The target is a DUF551 domain-containing protein from Enterobacteriaceae.

Target sequence: MHRGFAHSFLDKQEVVMSNNQLTDERIAEFISGITQYARVYPGTDNGNPFPPSEILAAFVELQERRKNDGWIDFNESAPDKLTPVLVMYSGGEMWAAIWSGEYWDDGLDSDEVRNITHWRPMPPMPDQE

Starting nanobody, numbered sequentially along the chain: QVQLVESGGGLVQPGGSLRLSCVDSRSSFNVRLSNWYRQAPGKERELVAALFRNGRTYYADSVKGRFTISRDNAKNTVYLQMRDLKPEDTAVYYCNLIFQEDPLNSPWGQGTQVTVSS

Co-folded model of the target and the binder:
Amino acid sequence: MHRGFAHSFLDKQEVVMSNNQLTDERIAEFISGITQYARVYPGTDNGNPFPPSEILAAFVELQERRKNDGWIDFNESAPDKLTPVLVMYSGGEMWAAIWSGEYWDDGLDSDEVRNITHWRPMPPMPDQE
Amino acid sequence: QVQLVESGGGLVQPGGSLRLSCVDSRSSFNVRLSNWYRQAPGKERELVAALFRNGRTYYADSVKGRFTISRDNAKNTVYLQMRDLKPEDTAVYYCNLIFQEDPLNSPWGQGTQVTVSS
Repeated sequence: MHRGFAHSFLDKQEVVMSNNQLTDERIAEFISGITQYARVYPGTDNGNPFPPSEILAAFVELQERRKNDGWIDFNESAPDKLTPVLVMYSGGEMWAAIWSGEYWDDGLDSDEVRNITHWRPMPPMPDQE
Repeated sequence: QVQLVESGGGLVQPGGSLRLSCVDSRSSFNVRLSNWYRQAPGKERELVAALFRNGRTYYADSVKGRFTISRDNAKNTVYLQMRDLKPEDTAVYYCNLIFQEDPLNSPWGQGTQVTVSS
């Protein structure tokens, strides 16, 4: 048996260090590996500036966001104020809107409440390589 | 095929004016939201102005009253009129458009440099 997570982790360091886009399979492998490491070495969070539990939570969140195709549930998290984002209405239509901090403004003149369920950040600006 | 081209940047003295243009040269798409962003060296990109199709506008506090966003639909051009320019307005300005037909494919321009120096 290998001595632990660190040895296995080094075997795959190339992918983690240089690649900004992990596959869904790789994300699942990291979740499994970190979970197993925490079971073998309990207490690794104490005083650690990079606790395995927080790293695991970050990968689980990444996996969930990919499952939802990048959409964020508004009931769980709101965007920054006065930041244009893409939104999803409950009927499935996509739109562009700004969160004021108290209400959504989707640029329509209607007084009716539009039921916005999810949002996502605007697509990132392309890198100039 | 959608391609955005910004222009109108340059070097200007404090208190001066510039008008930036963002041309959507080959699109039949309807624009729902037009944005201008800027990024100064060493800083994060920030929203400067936004224009919805219905004419509603939003501005960063630092530019409110000095900058005006507008759109000429006949020319497929979004403008940013900048007045009373200050050294802190120095940045690369980027245009971004959100289309009704393909909102997830939000094109960006390459940016135009604005430099305000005495």

Every structure and binding outcome here is a computational prediction, and none has been measured.

## F52M in CDR2

Q: The binder's F52 lies against target A97, I98 and the loop formed by D105, D106 and G107. Does F52M reduce the binder's predicted affinity for the target?

A: No, affinity seems steady. Methionine gives up A97 but still covers I98 and the loop, which suggests that a sizeable nonpolar side chain can do this job without a ring. The starting design remains the incumbent, meaning the best design so far.

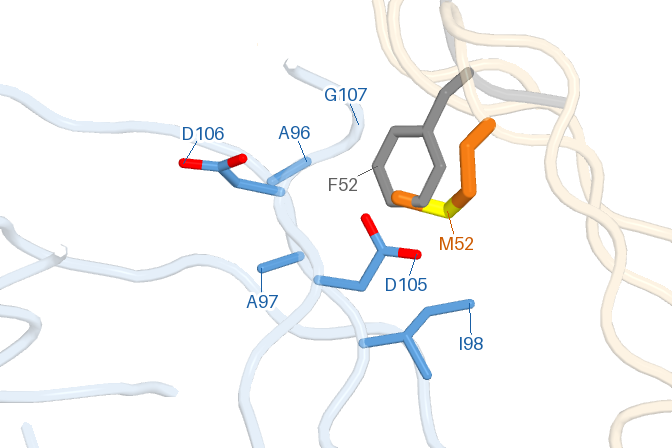
F52M beside target A97, I98 and D105 to G107, with the old side chain in gray, the new one in orange and target residues in blue. Dashes in these pictures mark polar contacts in a single prediction; a bond that most other predictions lack is treated as absent in the text.

## L33I and P103A

Q: The binder's L33, in CDR1, touches target P84 and A96, while its P103, in CDR3, touches target M94. Relative to the incumbent, is a variant with L33I and P103A predicted to bind more tightly or more loosely?

A: More loosely. The model finds no reliable placement for this binder, so there are no new contacts to interpret. Either mutation could be responsible, and neither is kept.

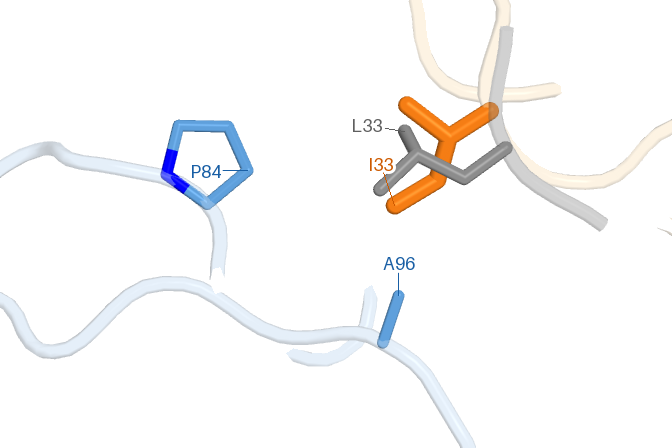
L33I with target P84 and A96.

## P103L in CDR3

Q: On the binder, P103 contacts only target M94. Does P103L leave predicted binding unchanged?

A: No, predicted binding goes up. Leucine keeps M94 and also reaches the neighboring target W95. The longer side chain probably covers more of this hydrophobic strand, and removing proline may also let the loop settle differently. P103L joins the incumbent.

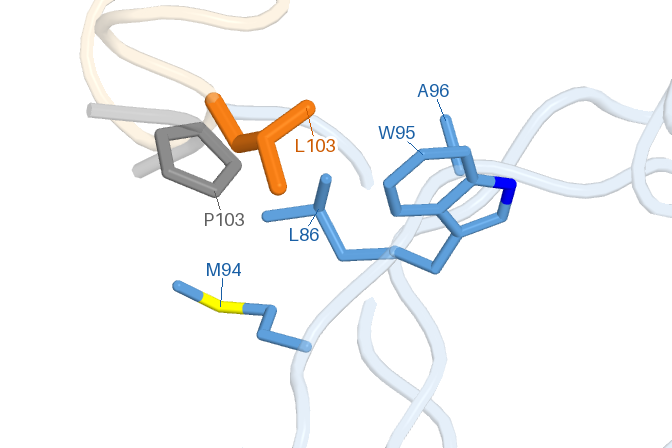
P103L with target L86, M94, W95 and A96.

## R32L in CDR1

Q: The binder's R32 rests against target W95. If the binder carried R32L, would its predicted binding get stronger?

A: Yes, it is expected to get stronger. Leucine holds on to W95, although binder R56 loses a hydrogen bond to the backbone of target L108. Arginine can lie well against an aromatic ring, but leucine may offer similar cover without the cost of partly burying a charge. R32L is carried forward.

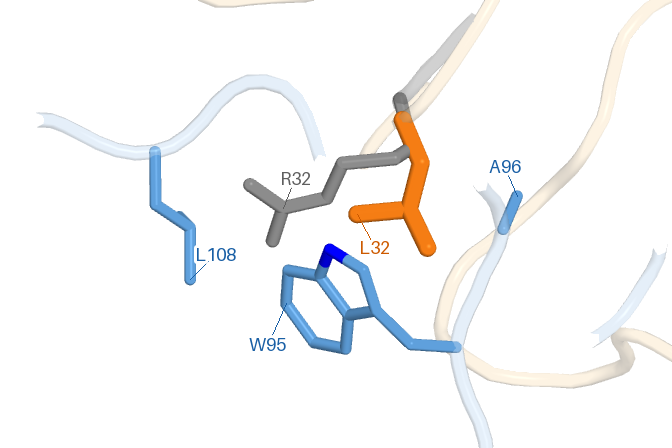
R32L with target W95, A96 and L108.

## R53W in CDR2

Q: The binder's R53 only grazes target W95 and L108. Does R53W reduce predicted affinity?

A: Yes, affinity seems to decrease. Despite the hydrophobic residues nearby, the tryptophan makes no consistent contact with the target. Its large, rigid ring may be hard to accommodate at this edge of the interface. The incumbent stands.

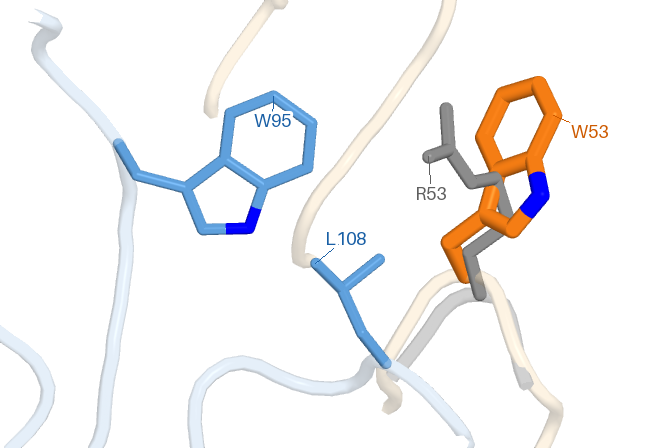
R53W with target W95 and L108.

## F99Y in CDR3

Q: The binder's F99 has no lasting contact with the target. Is the F99Y variant a tighter or a looser binder than the incumbent in the model?

A: Neither; predicted affinity is about the same. Tyrosine also stays clear of the target, so its added hydroxyl presumably has nothing there to help or hinder. F99 stays.

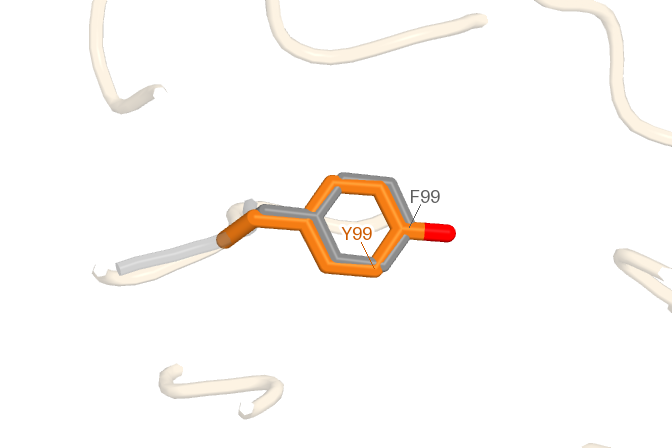
F99Y, with no target residue near enough to be drawn.

## R56K in CDR2

Q: The binder's R56 leans on target D105 and forms a salt bridge with it. Does R56K leave predicted binding unchanged?

A: No, predicted binding goes down. Lysine keeps both the packing and the salt bridge, so the contacts don't explain the drop. One possibility is that arginine's broad, flat guanidinium group suits this acidic loop better than lysine's compact amine. R56 is retained.

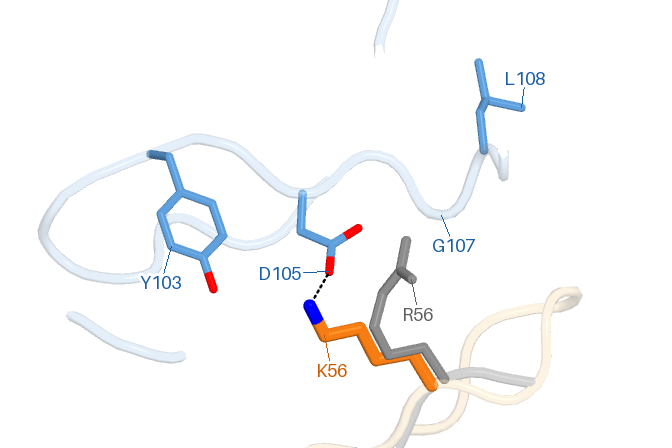
R56K with target Y103, D105, G107 and L108.

## N54G in CDR2

Q: The binder's N54 sits against target G107 and hydrogen bonds to its backbone. If the binder carried N54G, would its modelled binding get stronger?

A: No, it is predicted to weaken instead. Glycine makes no consistent target contact. The loss of the hydrogen bond and packing is the likely cause, perhaps along with a floppier CDR2. The incumbent keeps N54.

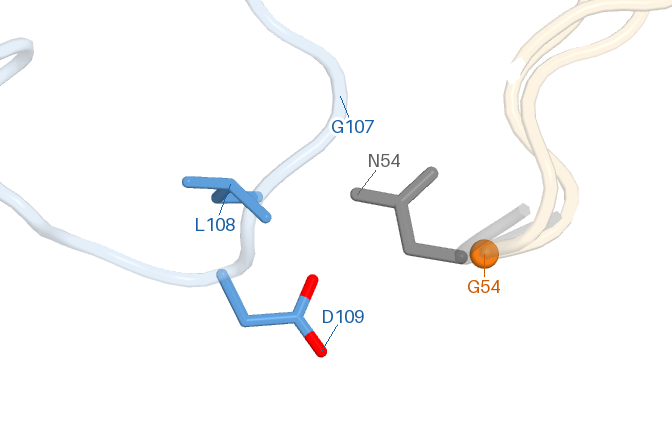
N54G with target G107, L108 and D109.

## F52H in CDR2

Q: The incumbent's F52 spans target A97, I98 and D105 to G107. Does F52H reduce predicted affinity?

A: Yes, affinity seems to fall sharply. Histidine loses A97, keeps the rest and hydrogen bonds to the backbone of target D105 and G107. Binder L33 picks up target I98 and binder R53 picks up target G107, but binder N54 loses its bond to the G107 backbone.

Since methionine is tolerated here, the trouble is probably polarity: the new bonds may not repay the cost of stripping water from histidine. F52 stays.

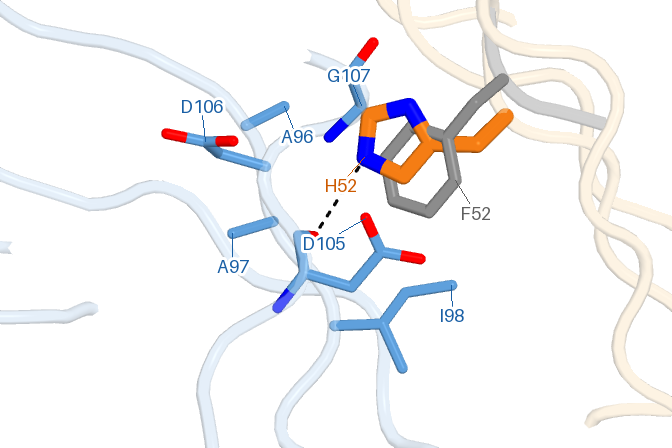
F52H with target A96 to I98 and D105 to G107.

## R53S in CDR2

Q: The incumbent's R53 makes only glancing contact with target W95 and L108. Is the R53S variant predicted to be a tighter or a looser binder?

A: Tighter. Serine itself has no regular target contact, but other binder residues shift: L33 gains target I98, while F52 loses target A97 and L104 loses target R120. These changes offer no clear explanation. Taken with the tryptophan variant, the result suggests that less bulk at position 53 lets the neighbors seat better. R53S enters the incumbent.

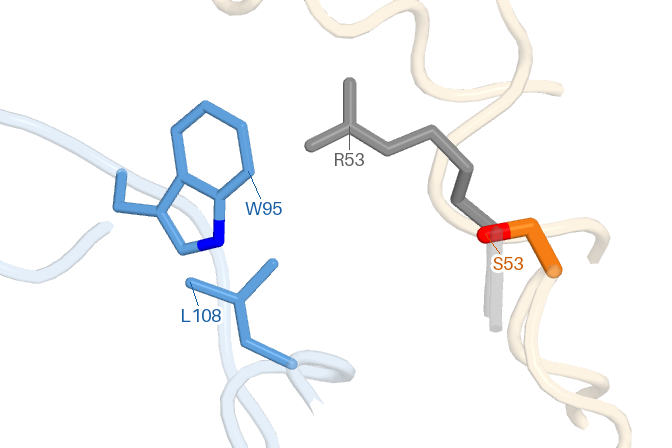
R53S with target W95 and L108.

## L32Y and Y58A

Q: The binder's L32 now touches target W95 and A96. Its Y58, in CDR2, contacts target L82, I98 and D105 and hydrogen bonds to D105. Do L32Y and Y58A together leave predicted binding unchanged?

A: No, predicted binding drops a long way. Y32 keeps leucine's partners and adds hydrogen bonds to target W95 and the backbone of D106 and G107, while A58 merely brushes target L82. Elsewhere, binder Y37 gains target P84 as binder L33 loses it, and binder R56 reaches target G107.

Emptying the Y58 site is a plausible cause, but the larger Y32 could also distort the fit, and this variant cannot separate the two. Both mutations are discarded.

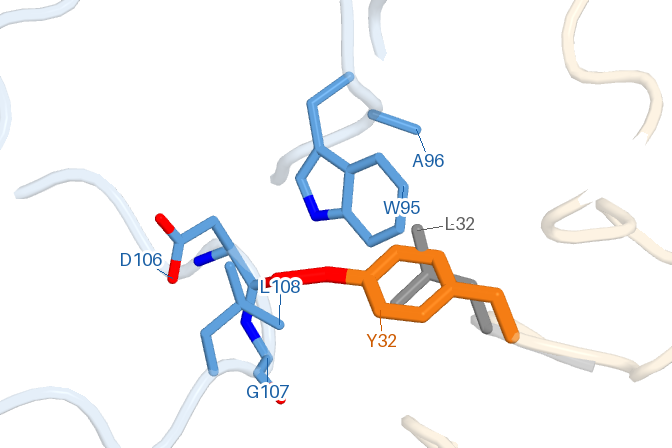
L32Y with target W95, A96 and D106 to L108.

## L32M and N35A

Q: The binder's L32 lies on target W95 and A96, and its N35 just skims target P84. If the binder carried L32M and N35A, would its predicted binding get stronger?

A: No, the model expects it to weaken. Both new residues keep their predecessors' contacts. Binder F52 even regains target A97, and binder W108 adds a hydrogen bond to the backbone of target P123. The contacts don't account for the decline, and it cannot be assigned to either mutation. The incumbent is unchanged.

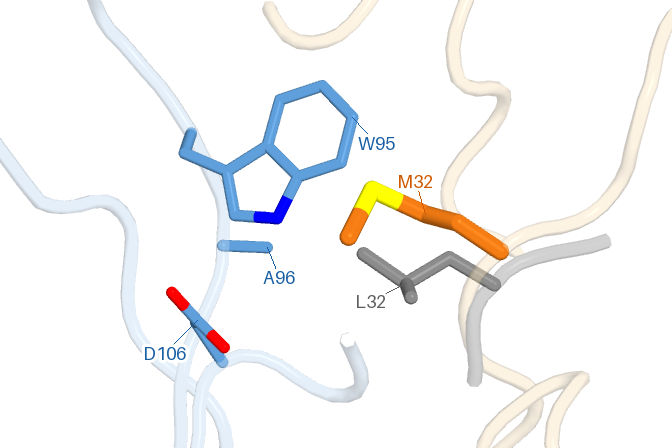
L32M with target W95, A96 and D106.

## L33Y in CDR1

Q: At this stage the binder's L33 touches target P84 and I98. Does L33Y reduce predicted affinity?

A: Yes, affinity seems to decrease steeply. Tyrosine trades those partners for target A96 and A97 and hydrogen bonds to the backbone of A96, D105 and D106. Binder S53 gains a bond to the target's G107 backbone, but target D109 loses both its hydrogen bond with binder N54 and its salt bridge with binder R56. The bigger, more polar side chain seems to wedge in and disturb CDR2. L33 stays.

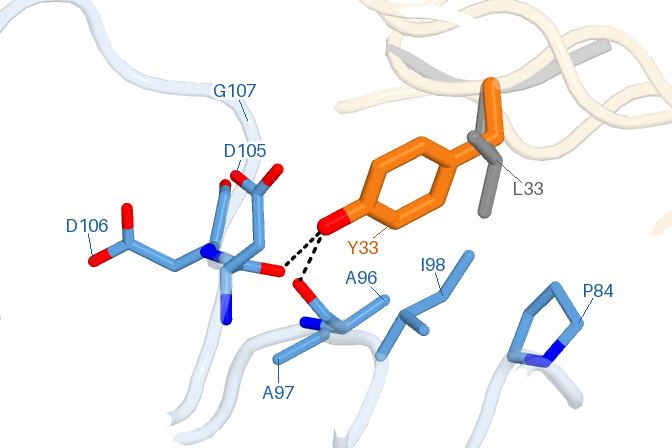
L33Y with target P84, A96 to I98 and D105 to G107.

## F52Y in CDR2

Q: The binder's F52 currently covers target I98 and D105 to G107. Relative to the incumbent, is the F52Y variant a tighter or a looser binder in the model?

A: Much looser, by prediction. Tyrosine keeps all that packing and adds hydrogen bonds to the backbone of target I98 and D105. As with histidine, extra bonds accompany a poorer result, suggesting that this site accepts buried polar groups badly. The hydroxyl may also crowd it. F52 is kept.

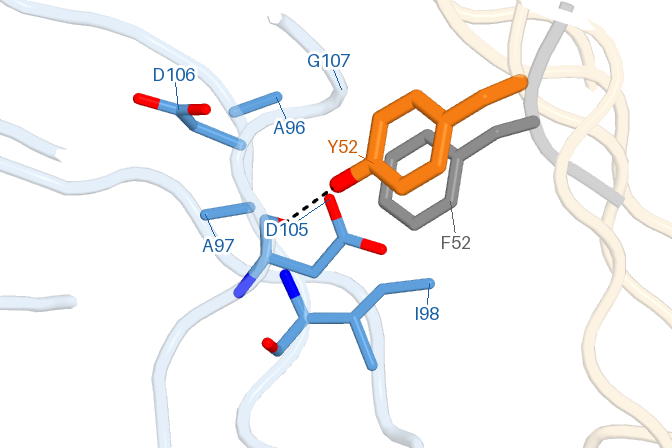
F52Y with target A96 to I98 and D105 to G107.

## T57A and S106T

Q: The binder's T57, in CDR2, has no consistent target contact, and its S106, in CDR3, lightly touches target M122. Do T57A and S106T together leave predicted binding unchanged?

A: No, predicted binding goes up. A57 stays off the target, T106 brushes target P123 as well as M122, and binder L33 lets go of target I98. Such small changes hardly explain the gain. Threonine's extra methyl may suit that nonpolar patch, or either mutation may adjust its loop. Neither can be credited alone, and both join the incumbent.

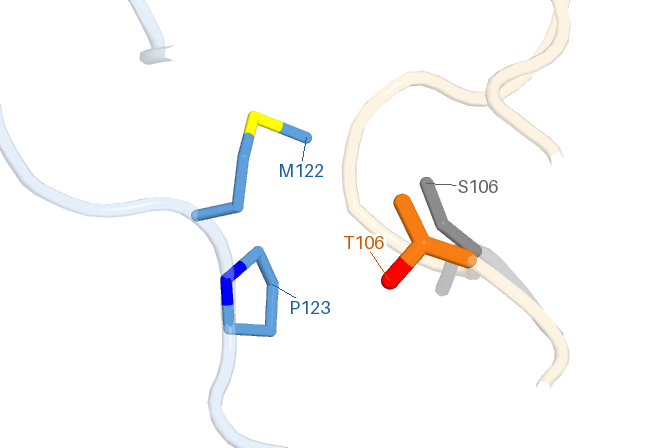
S106T with target M122 and P123.

## L104G in CDR3

Q: The binder's L104 nestles against target L86 and M94. If the binder carried L104G, would its predicted binding get stronger?

A: No, it is expected to weaken instead. Glycine loses both partners and only grazes target P123. Binder F52 gains target A97 and binder N54 gains packing with target G107, but these apparently cannot make up for uncovering a hydrophobic patch. L104 stays.

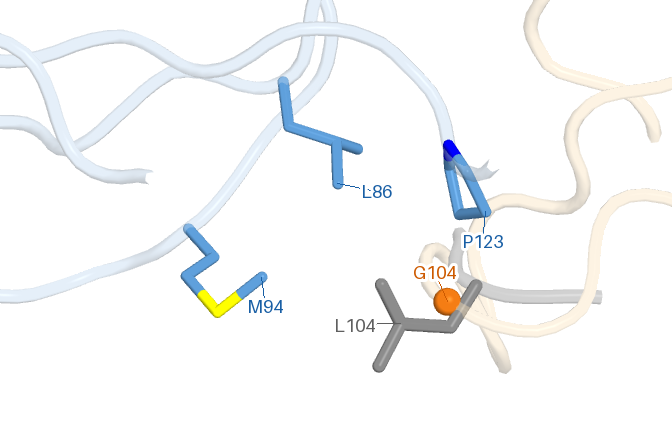
L104G with target L86, M94 and P123.

## L103H in CDR3

Q: The binder's L103 contacts target M94 and W95. Does L103H reduce predicted affinity?

A: No, affinity seems steady. Histidine loses M94 but keeps W95. Since the original proline touched only M94, reaching W95 may be what counts here, and either an aliphatic chain or a ring can manage it. The incumbent keeps L103.

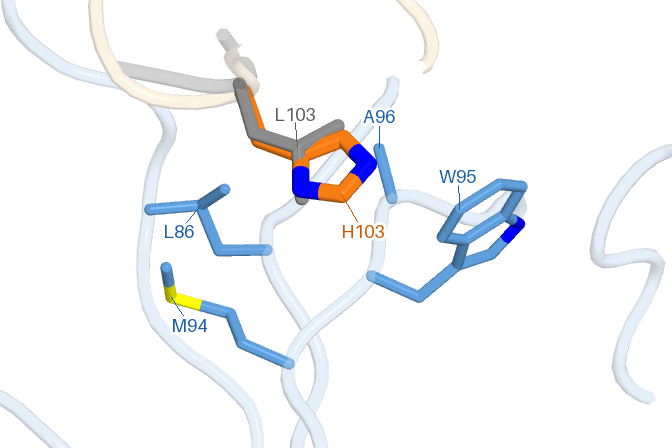
L103H with target L86, M94, W95 and A96.

## L33Y alongside A57 and T106

Q: With T57A and S106T in place, the binder's L33 touches only target P84. Is the L33Y variant of this incumbent predicted to be a tighter or a looser binder?

A: Far looser. Tyrosine again leaves P84 for target A96 and A97 and bonds to the backbone of A96, D105 and D106. This time binder L47 loses target L82 and P84, and binder F52 loses target D106, although binder N54 gains packing with target G107. In both backgrounds, tyrosine appears to make its bonds at its neighbors' expense. L33 is retained.

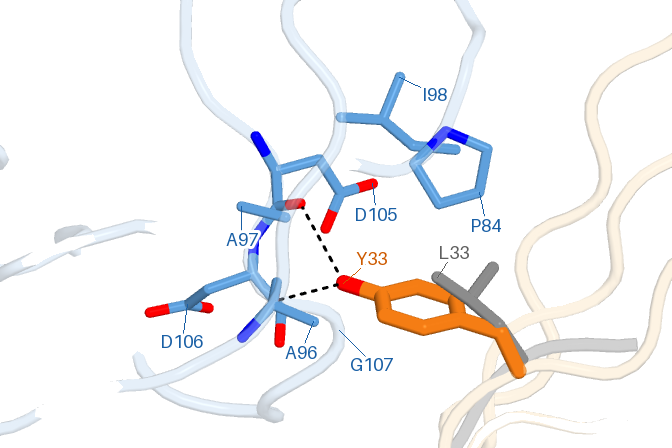
L33Y with target P84, A96 to I98 and D105 to G107.

## What this target wants

The best design carries R32L, R53S, T57A, P103L and S106T. It is predicted to bind far better than the starting nanobody, with moderate confidence in the modelled interface.

Final sequence: QVQLVESGGGLVQPGGSLRLSCVDSRSSFNVLLSNWYRQAPGKERELVAALFSNGRAYYADSVKGRFTISRDNAKNTVYLQMRDLKPEDTAVYYCNLIFQEDLLNTPWGQGTQVTVSS

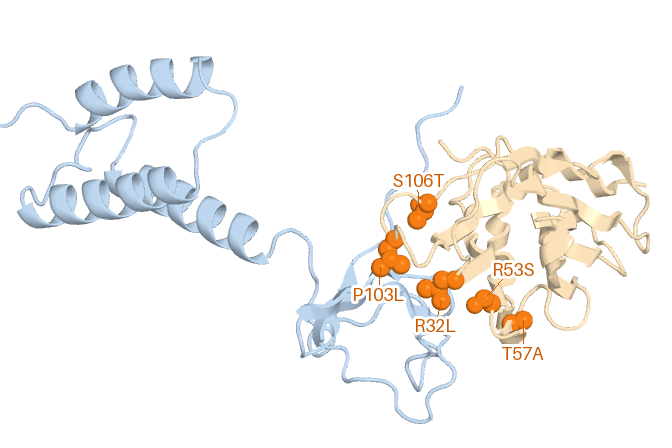
The final complex, with the target in pale blue, the binder in pale orange and the side chains that differ from the start as orange spheres.

The predictions favor hydrophobic cover for the target's strands at L86 and M94 to A96. Leucines at binder positions 32, 103 and 104 supply it, and histidine serves about as well at 103. Binder L33 and framework L47 cover target P84, while binder I98 meets target M122 and framework R45, Y94 and W108 meet target M125. Of these, only position 33 is varied here.

At the target's acidic D105 to D109 loop, the predictions favor a nonpolar residue at binder position 52, phenylalanine or methionine, with polar partners around it. Binder N54 bonds to the target's G107 backbone and to D109, and arginine is preferred over lysine at 56 for pairing with D105. Binder Y58 bridges target L82, I98 and D105 and looks worth keeping, though it is never changed alone. Beside them, position 53 does best with a small serine.

The predictions disfavor tryptophan at binder position 53, glycine at 54 or 104, and especially polar rings at 33 or 52. Those rings add hydrogen bonds to the target's backbone yet sharply lower predicted binding, so a new hydrogen bond is no guarantee of a better design.